Designing an antibody against a DUF4224 domain-containing protein

Target, a DUF4224 domain-containing protein: MYLTAEQLSELTGLRPNQRAAIRRWLASRGWVFTTSATGFPQVLTRYHDARMMGQIAASQEQAAEIEPNYGAFAK

Starting antibody Fv, numbered sequentially along each chain: VH: EVQLQQSGTVLARPGASVKMSCKASGYTFTDYEIHWVKQRPGQGLEWIGTIDMQEVEPSYNQKFKGKAKLTAVTSASTAYMEVSSLTNEDSAVYYCTRIPGGGPLALDYWGQGTSVTVSS VL: DVLMTQTPLSLPVSLGDQASISCRSSQSLGKSNGNTFLEWYLQKPGQSPKLLIYKVSNRDSGVPDRFSGSGSGTDFTLKISRVEAEDLGVYYCFQGYVQDTFGGGTKLEIK

Predicted starting complex, target first:
């Protein structure tokens, strides 16, 4: 399930109906979210909880930090 | 100093449209939202909608969808509202006001209002 | 939609009296942890509205400390500890939580 507008307001300090400002707040802080057809940000509750407990942020960066195996490349 | 300068009084006929302006100065226009508020003579305040100035993205009170249209030209620091299919019920003063990015996060500066009179 | 009900509709006072204006919402306006977007505005005759109080109890810059706001849930109050002539006008409560809504207004006037 997604966070409610009230929960997003509690997280961001912004009004629940400020959908553009909430999207900018989330994006600027590296939150993963999707956007509904009406422009509201959709943040999964499980993702929010895990991130707030310190369990998530590293997993999305790990693939970009994998270094090439130079031995295999060199033949 | 923050200012919201609204366009002048409009006399209009039923069925016409009116487009009014709200020119902002004294702050970074694109960091804020502009809200529009209606006040009929002797009546209270009624919220029409808001427009985010970075995305130029409007949001409306359901009552005013199709009646009001919110736009902006950000390079001119100017927001616009067009009210269409005018009737006697649209005769009012229309205010623009802003939501700050910091501070109170409330409607902290208001324009002087644009008076619209619809007469047959 | 959130209905905002103000009482009284008209509040006659003598200068120097305390005034109290009530605003009730048809649903809870969230928690009291600073994210309750309940505001008070004053509109003096012939003028645009002006912000007095935001987030229930915070005075806007330049608003005298004789104005105070309080409340939570559905019940909110604006209090003026000693009314002055410049305080006369119509007071509106406003919620910015669900499809922004003004109350019907309370006219503060001299007896």

All structures and binding outcomes here are model predictions, not experimental measurements.

1. Heavy S59G + light G30S ranked lower than the starting design, which remained the incumbent. Heavy position 59, in CDR-H2, grazed target Arg19 either way, while light Ser30, in CDR-L1, lost glycine's faint contact with target Glu6. Light Lys31 gained a salt bridge to Glu6, but light Asn35 lost its hydrogen bond to the target's Ser9 backbone, perhaps the costlier change.

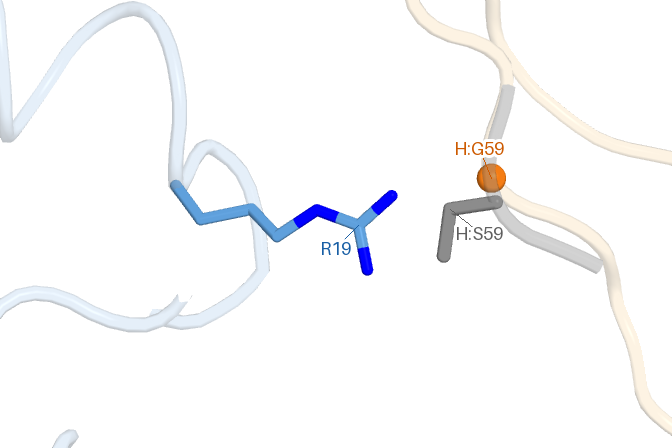
Heavy S59G near target Arg19, with the old side chain gray, the new one orange and target residues blue. Throughout, dashed lines are the polar contacts of just the one model drawn; some don't hold up in repeat predictions, and the text doesn't count them.

2. Heavy E55W + light K31Y was far less likely to bind, by the model. Heavy Glu55 had packed against target Ala20, and light Lys31 had brushed target Glu6 and Glu10. The variant had no reliable pose, so any explanation is tentative: bulky aromatics had replaced charges that complemented nearby target residues.

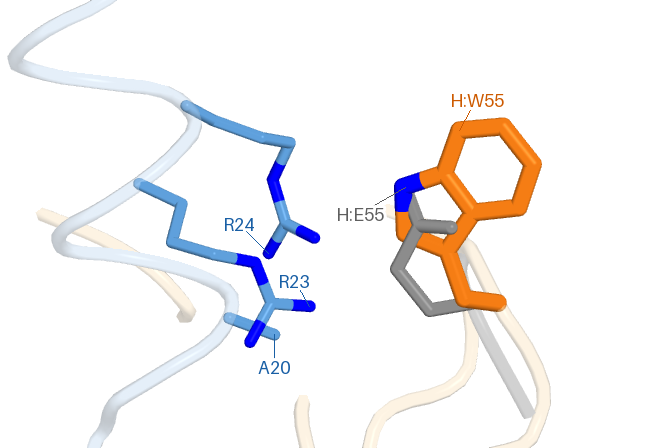
Heavy E55W laid onto the earlier pose, beside target Ala20, Arg23 and Arg24.

3. Light E39I + light G96T ranked lower. Light Glu39 had formed a salt bridge with target Arg15, which isoleucine could not replace. Light Thr96, in CDR-L3, packed and hydrogen-bonded against Arg15, and heavy Glu33 took up a salt bridge to it. These gains apparently did not cover the losses, which included heavy Leu105's backbone bond to Arg15 and light Phe37's packing on target Leu14.

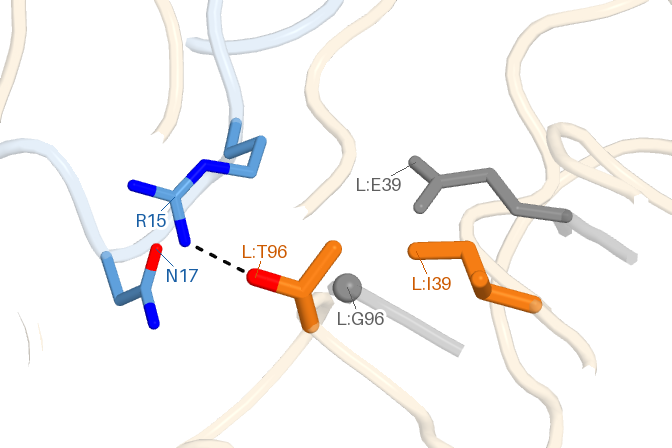
Light E39I + light G96T with target Arg15 and Asn17.

4. Light V98Y + light Q99G ranked higher and became the incumbent. In CDR-L3, Val98 had made no lasting contact, whereas the larger Tyr98 packed against Glu6 on a target helix. Light position 99 still only skimmed target Asn17. The new packing plausibly drove the gain, although light Tyr97 lost its hydrogen bond to Glu6.

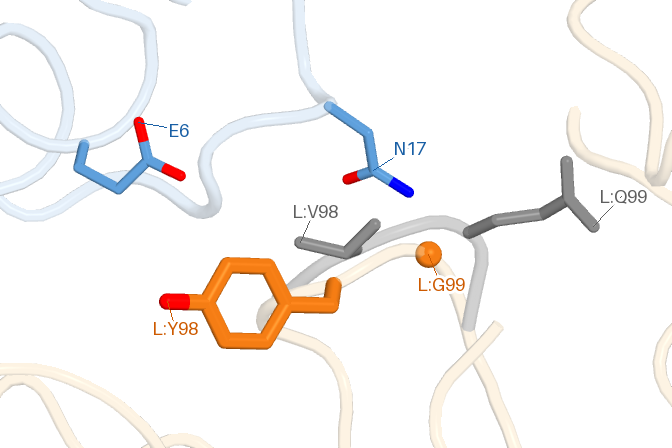
Light V98Y + light Q99G with target Glu6 and Asn17.

5. With heavy E33D + light Y98V, binding became less likely, by the model. Heavy Glu33, in CDR-H1, had packed and hydrogen-bonded against target Gln18, which the shorter aspartate scarcely reached. Restoring light Val98 removed the packing on target Glu6. Either loss could have mattered, and a new salt bridge from heavy Glu55 to target Arg23 did not rescue the pair.

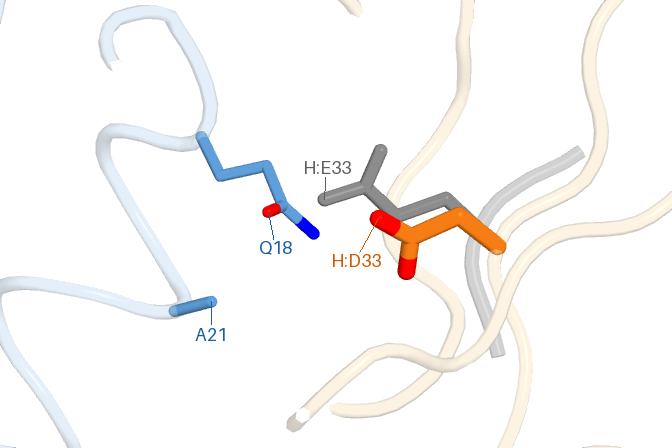
Heavy E33D near target Gln18 and Ala21.

6. Heavy E57D + heavy G102I ranked below the incumbent. Heavy Asp57 kept glutamate's salt bridges to target Arg19 and Arg23, and heavy Glu55 also paired with Arg23. In CDR-H3, Ile102 made no more of target Leu14 than glycine had. Light Tyr98 lost its packing on target Glu6, a possible cause, but the contacts at the substituted positions explained little.

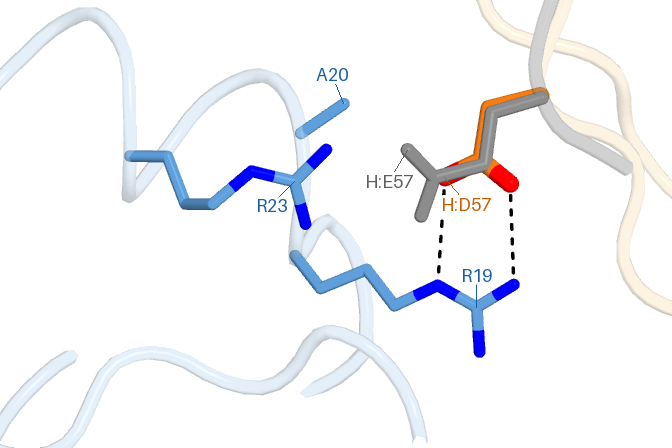
Heavy E57D with target Arg19, Ala20 and Arg23.

7. Heavy E57W + light G96W ranked far lower. The model could not place this variant with confidence. Tryptophan removed the charge that heavy Glu57 had offered target Arg19 and Arg23. At light position 96, it put a large ring where glycine had lain beside the target's Arg15 to Asn17 loop, probably crowding it.

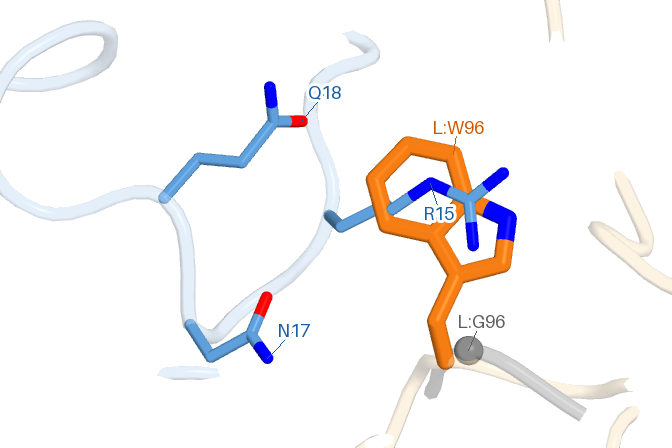
Light G96W laid onto the earlier pose, beside target Arg15, Asn17 and Gln18.

8. The model rated heavy P100L + light S32A less likely to bind. The backbone of heavy Pro100 had hydrogen-bonded to target Gln18, but leucine kept only a glancing contact. Proline's rigidity may have held CDR-H3 in shape for that bond. Light Ala32 also lost serine's marginal contact with target Glu10.

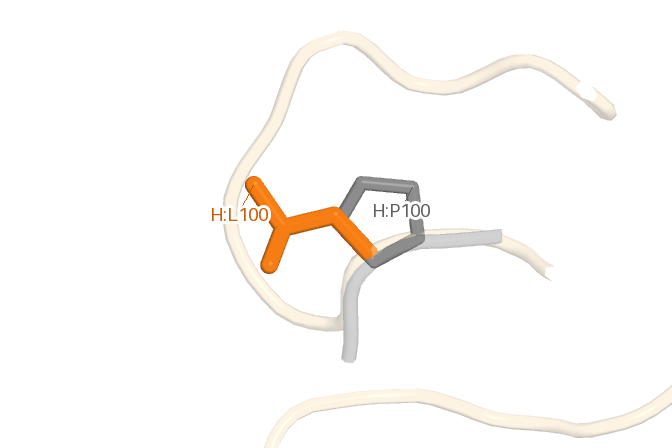
Heavy P100L, with no target residue close enough to be drawn.

9. Light F37Y + light D100G ranked lower. Light Phe37 had packed against target Leu14, Arg15 and Pro16. Tyrosine hydrogen-bonded to the target's Gly13 backbone but kept only the Arg15 packing, possibly a poor trade. Light Gly100 lost aspartate's weak contacts with target Arg15 and Asn17. Elsewhere, despite some new contacts, heavy Pro100 lost its bond to target Gln18 and light Tyr98 its packing on target Glu6.

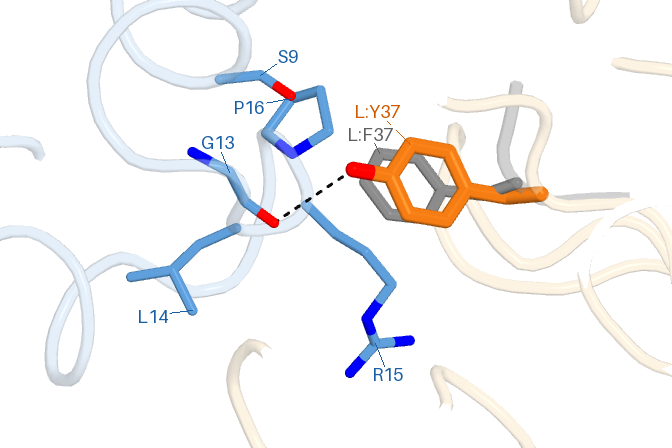
Light F37Y with target Gly13, Leu14, Arg15 and Pro16.

10. Heavy I99L + light D100N was more likely to bind, by the model, and took over as incumbent. Heavy Ile99 had packed against target Arg15; leucine, branching farther from the backbone, also reached target Gln18. Light Asn100 stayed at the fringe of target Arg15 and Asn17. Hydrogen bonds appeared from heavy Ser59 to target Arg19 and from light Tyr98 to target Glu6, suggesting a better overall fit.

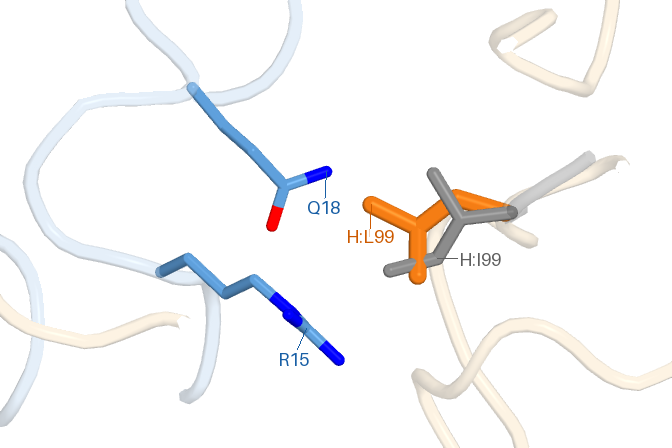
Heavy I99L with target Arg15 and Gln18.

11. Heavy L105V + light G99E ranked about level, so the incumbent stayed. The shorter heavy Val105 lost leucine's packing on target Leu14 and its backbone bond to target Arg15. Light Glu99 made no steady contact, and light Tyr98 lost its bond to target Glu6. New hydrogen bonds from light Gly96, Tyr98 and Asn100 to target Asn17 may have compensated.

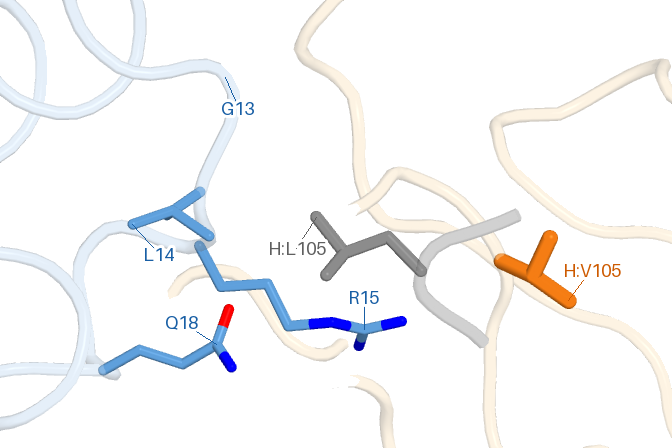
Heavy L105V with target Gly13, Leu14, Arg15 and Gln18.

12. Heavy A106Y + light E39Y fell far below the incumbent in rank. Heavy Tyr106, like alanine, hardly touched target Arg15. Light Tyr39 packed and hydrogen-bonded against that arginine but could not supply glutamate's salt bridge, and heavy Ser59 lost its bond to target Arg19. Together with round 3, this suggested that Arg15 favored an acidic partner at light position 39, although added bulk may also have hurt.

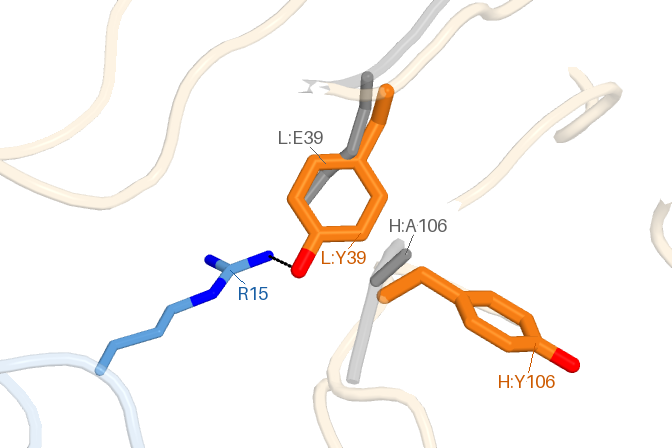
Light E39Y + heavy A106Y around target Arg15.

13. Heavy L99F + light F37Y was less likely to bind, by the model. Heavy Phe99 kept leucine's packing on target Arg15 and Gln18. Light Tyr37 again traded packing on target Leu14 and Pro16 for a bond to the Gly13 backbone. Heavy Leu105 also lost Leu14, and light Asn35 its bonds to target Ser9. The repeated pattern cast suspicion on tyrosine's hydroxyl, without isolating it.

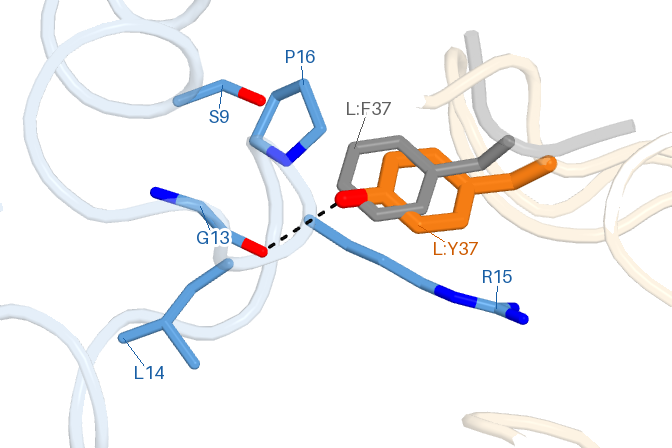
Light F37Y with target Ser9, Gly13, Leu14, Arg15 and Pro16.

14. Heavy F29S + light L29F ranked higher and was carried forward. Neither position, in CDR-H1 and CDR-L1 respectively, contacted the target steadily before or after. Heavy Glu33 actually lost its bond to target Gln18, and light Phe37 its packing on target Pro16. The contacts did not explain the gain; an indirect effect on loop shape was possible.

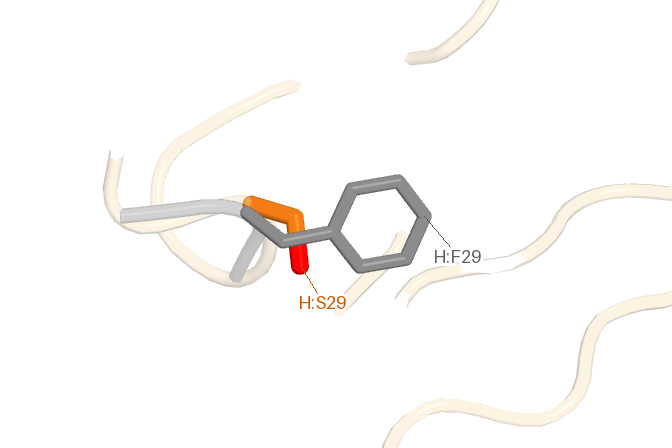
Heavy F29S, with no target residue near enough to be drawn.

15. Heavy G101A + heavy L105N left the rank essentially unchanged, and the incumbent stood. Heavy Ala101, like glycine, only skirted the target. Heavy Asn105 gave up packing on target Leu14, kept the backbone bond to Arg15, and added hydrogen bonds to Arg15 and Gln18. Heavy Glu33 also re-engaged Gln18. Polar contacts thus seemed able to stand in for hydrophobic packing here.

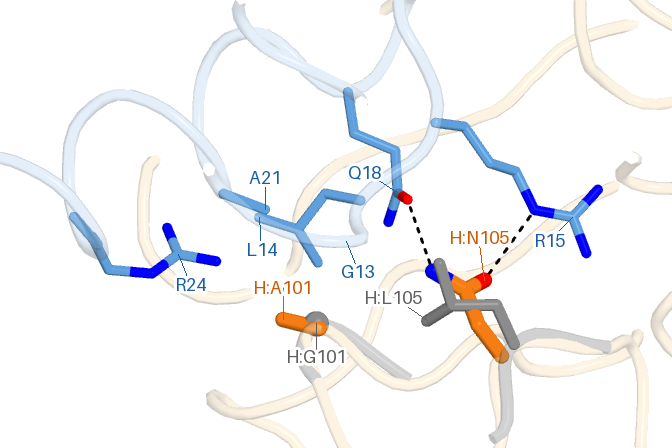
Heavy L105N + heavy G101A with target Leu14, Arg15, Gln18, Ala21 and Arg24.

16. Light F37W + light Y97F ranked lower. Light Trp37 kept the packing on target Leu14 and Arg15, extended it to Gly13 and hydrogen-bonded to Ser9. Light Phe97 packed on target Glu6 and Pro16 as tyrosine had. However, light Asn35 lost its bond to the Ser9 backbone and light Tyr98 its packing on Glu6, so the larger ring may have displaced its neighbors.

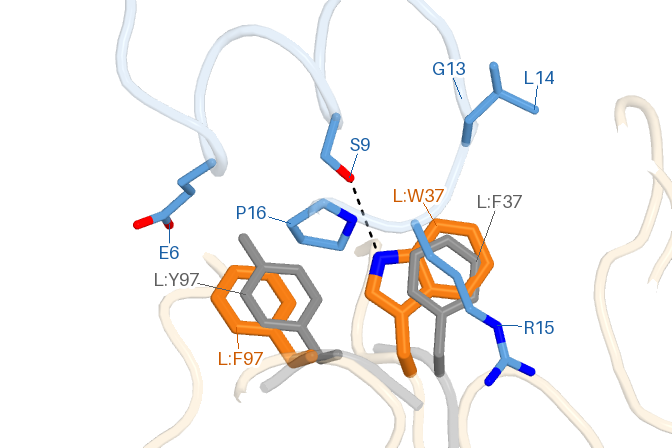
Light F37W + light Y97F with target Glu6, Ser9, Gly13, Leu14, Arg15 and Pro16.

17. Heavy E55G + light Y98R made binding less likely, by the model. Heavy Gly55 lost glutamate's packing on target Ala20. Light Arg98, despite its complementary charge, formed no stable contact with target Glu6, where tyrosine had packed and hydrogen-bonded. Heavy Pro100 also lost its bond to target Gln18. These losses apparently outweighed gains such as a salt bridge from heavy Asp31 to target Arg24.

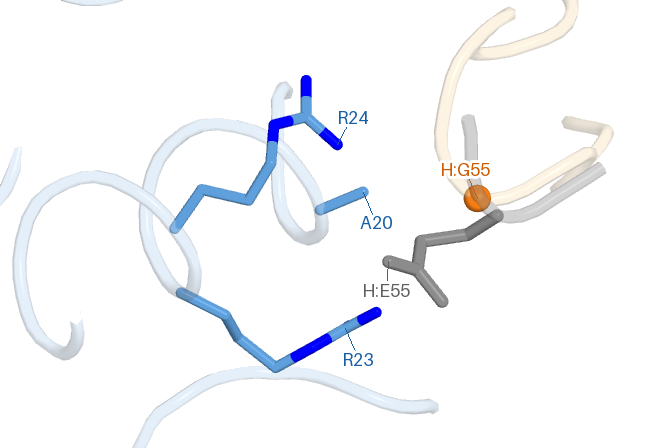
Heavy E55G near target Ala20, Arg23 and Arg24.

The best design came from round 14 and ranked far higher than the start, with a confidently predicted interface. It carried heavy F29S + heavy I99L + light L29F + light V98Y + light Q99G + light D100N.

Final design: VH: EVQLQQSGTVLARPGASVKMSCKASGYTSTDYEIHWVKQRPGQGLEWIGTIDMQEVEPSYNQKFKGKAKLTAVTSASTAYMEVSSLTNEDSAVYYCTRLPGGGPLALDYWGQGTSVTVSS VL: DVLMTQTPLSLPVSLGDQASISCRSSQSFGKSNGNTFLEWYLQKPGQSPKLLIYKVSNRDSGVPDRFSGSGSGTDFTLKISRVEAEDLGVYYCFQGYYGNTFGGGTKLEIK

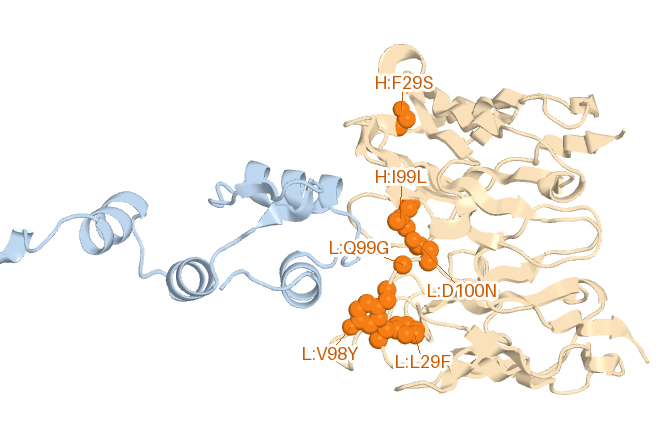
The final complex, with the target pale blue, the binder pale orange and side chains that differ from the start as orange spheres.

The predictions favored acidic partners for this target's arginines: light Glu39 for Arg15, heavy Glu57 for Arg19 and Arg23, and heavy Asp52 for Arg24, though the last was never varied. Along the target's Leu14 to Gln18 loop, they favored closely fitting nonpolar side chains at light Phe37 and heavy Leu99, with heavy Pro100 offering a backbone bond. Heavy position 105 was more tolerant, accepting valine or asparagine in the pairs tried. Target Glu6 was best served by light Tyr97 and Tyr98, and the Ser9 backbone by light Asn35.

Substitutions always came in pairs, so individual preferences remained inferences. With that limit, the predictions argued against removing the acids at light 39 and heavy 55 and 57, enlarging light Phe37 or Gly96, replacing light Tyr98, and crowding the charged contacts with bulky aromatics.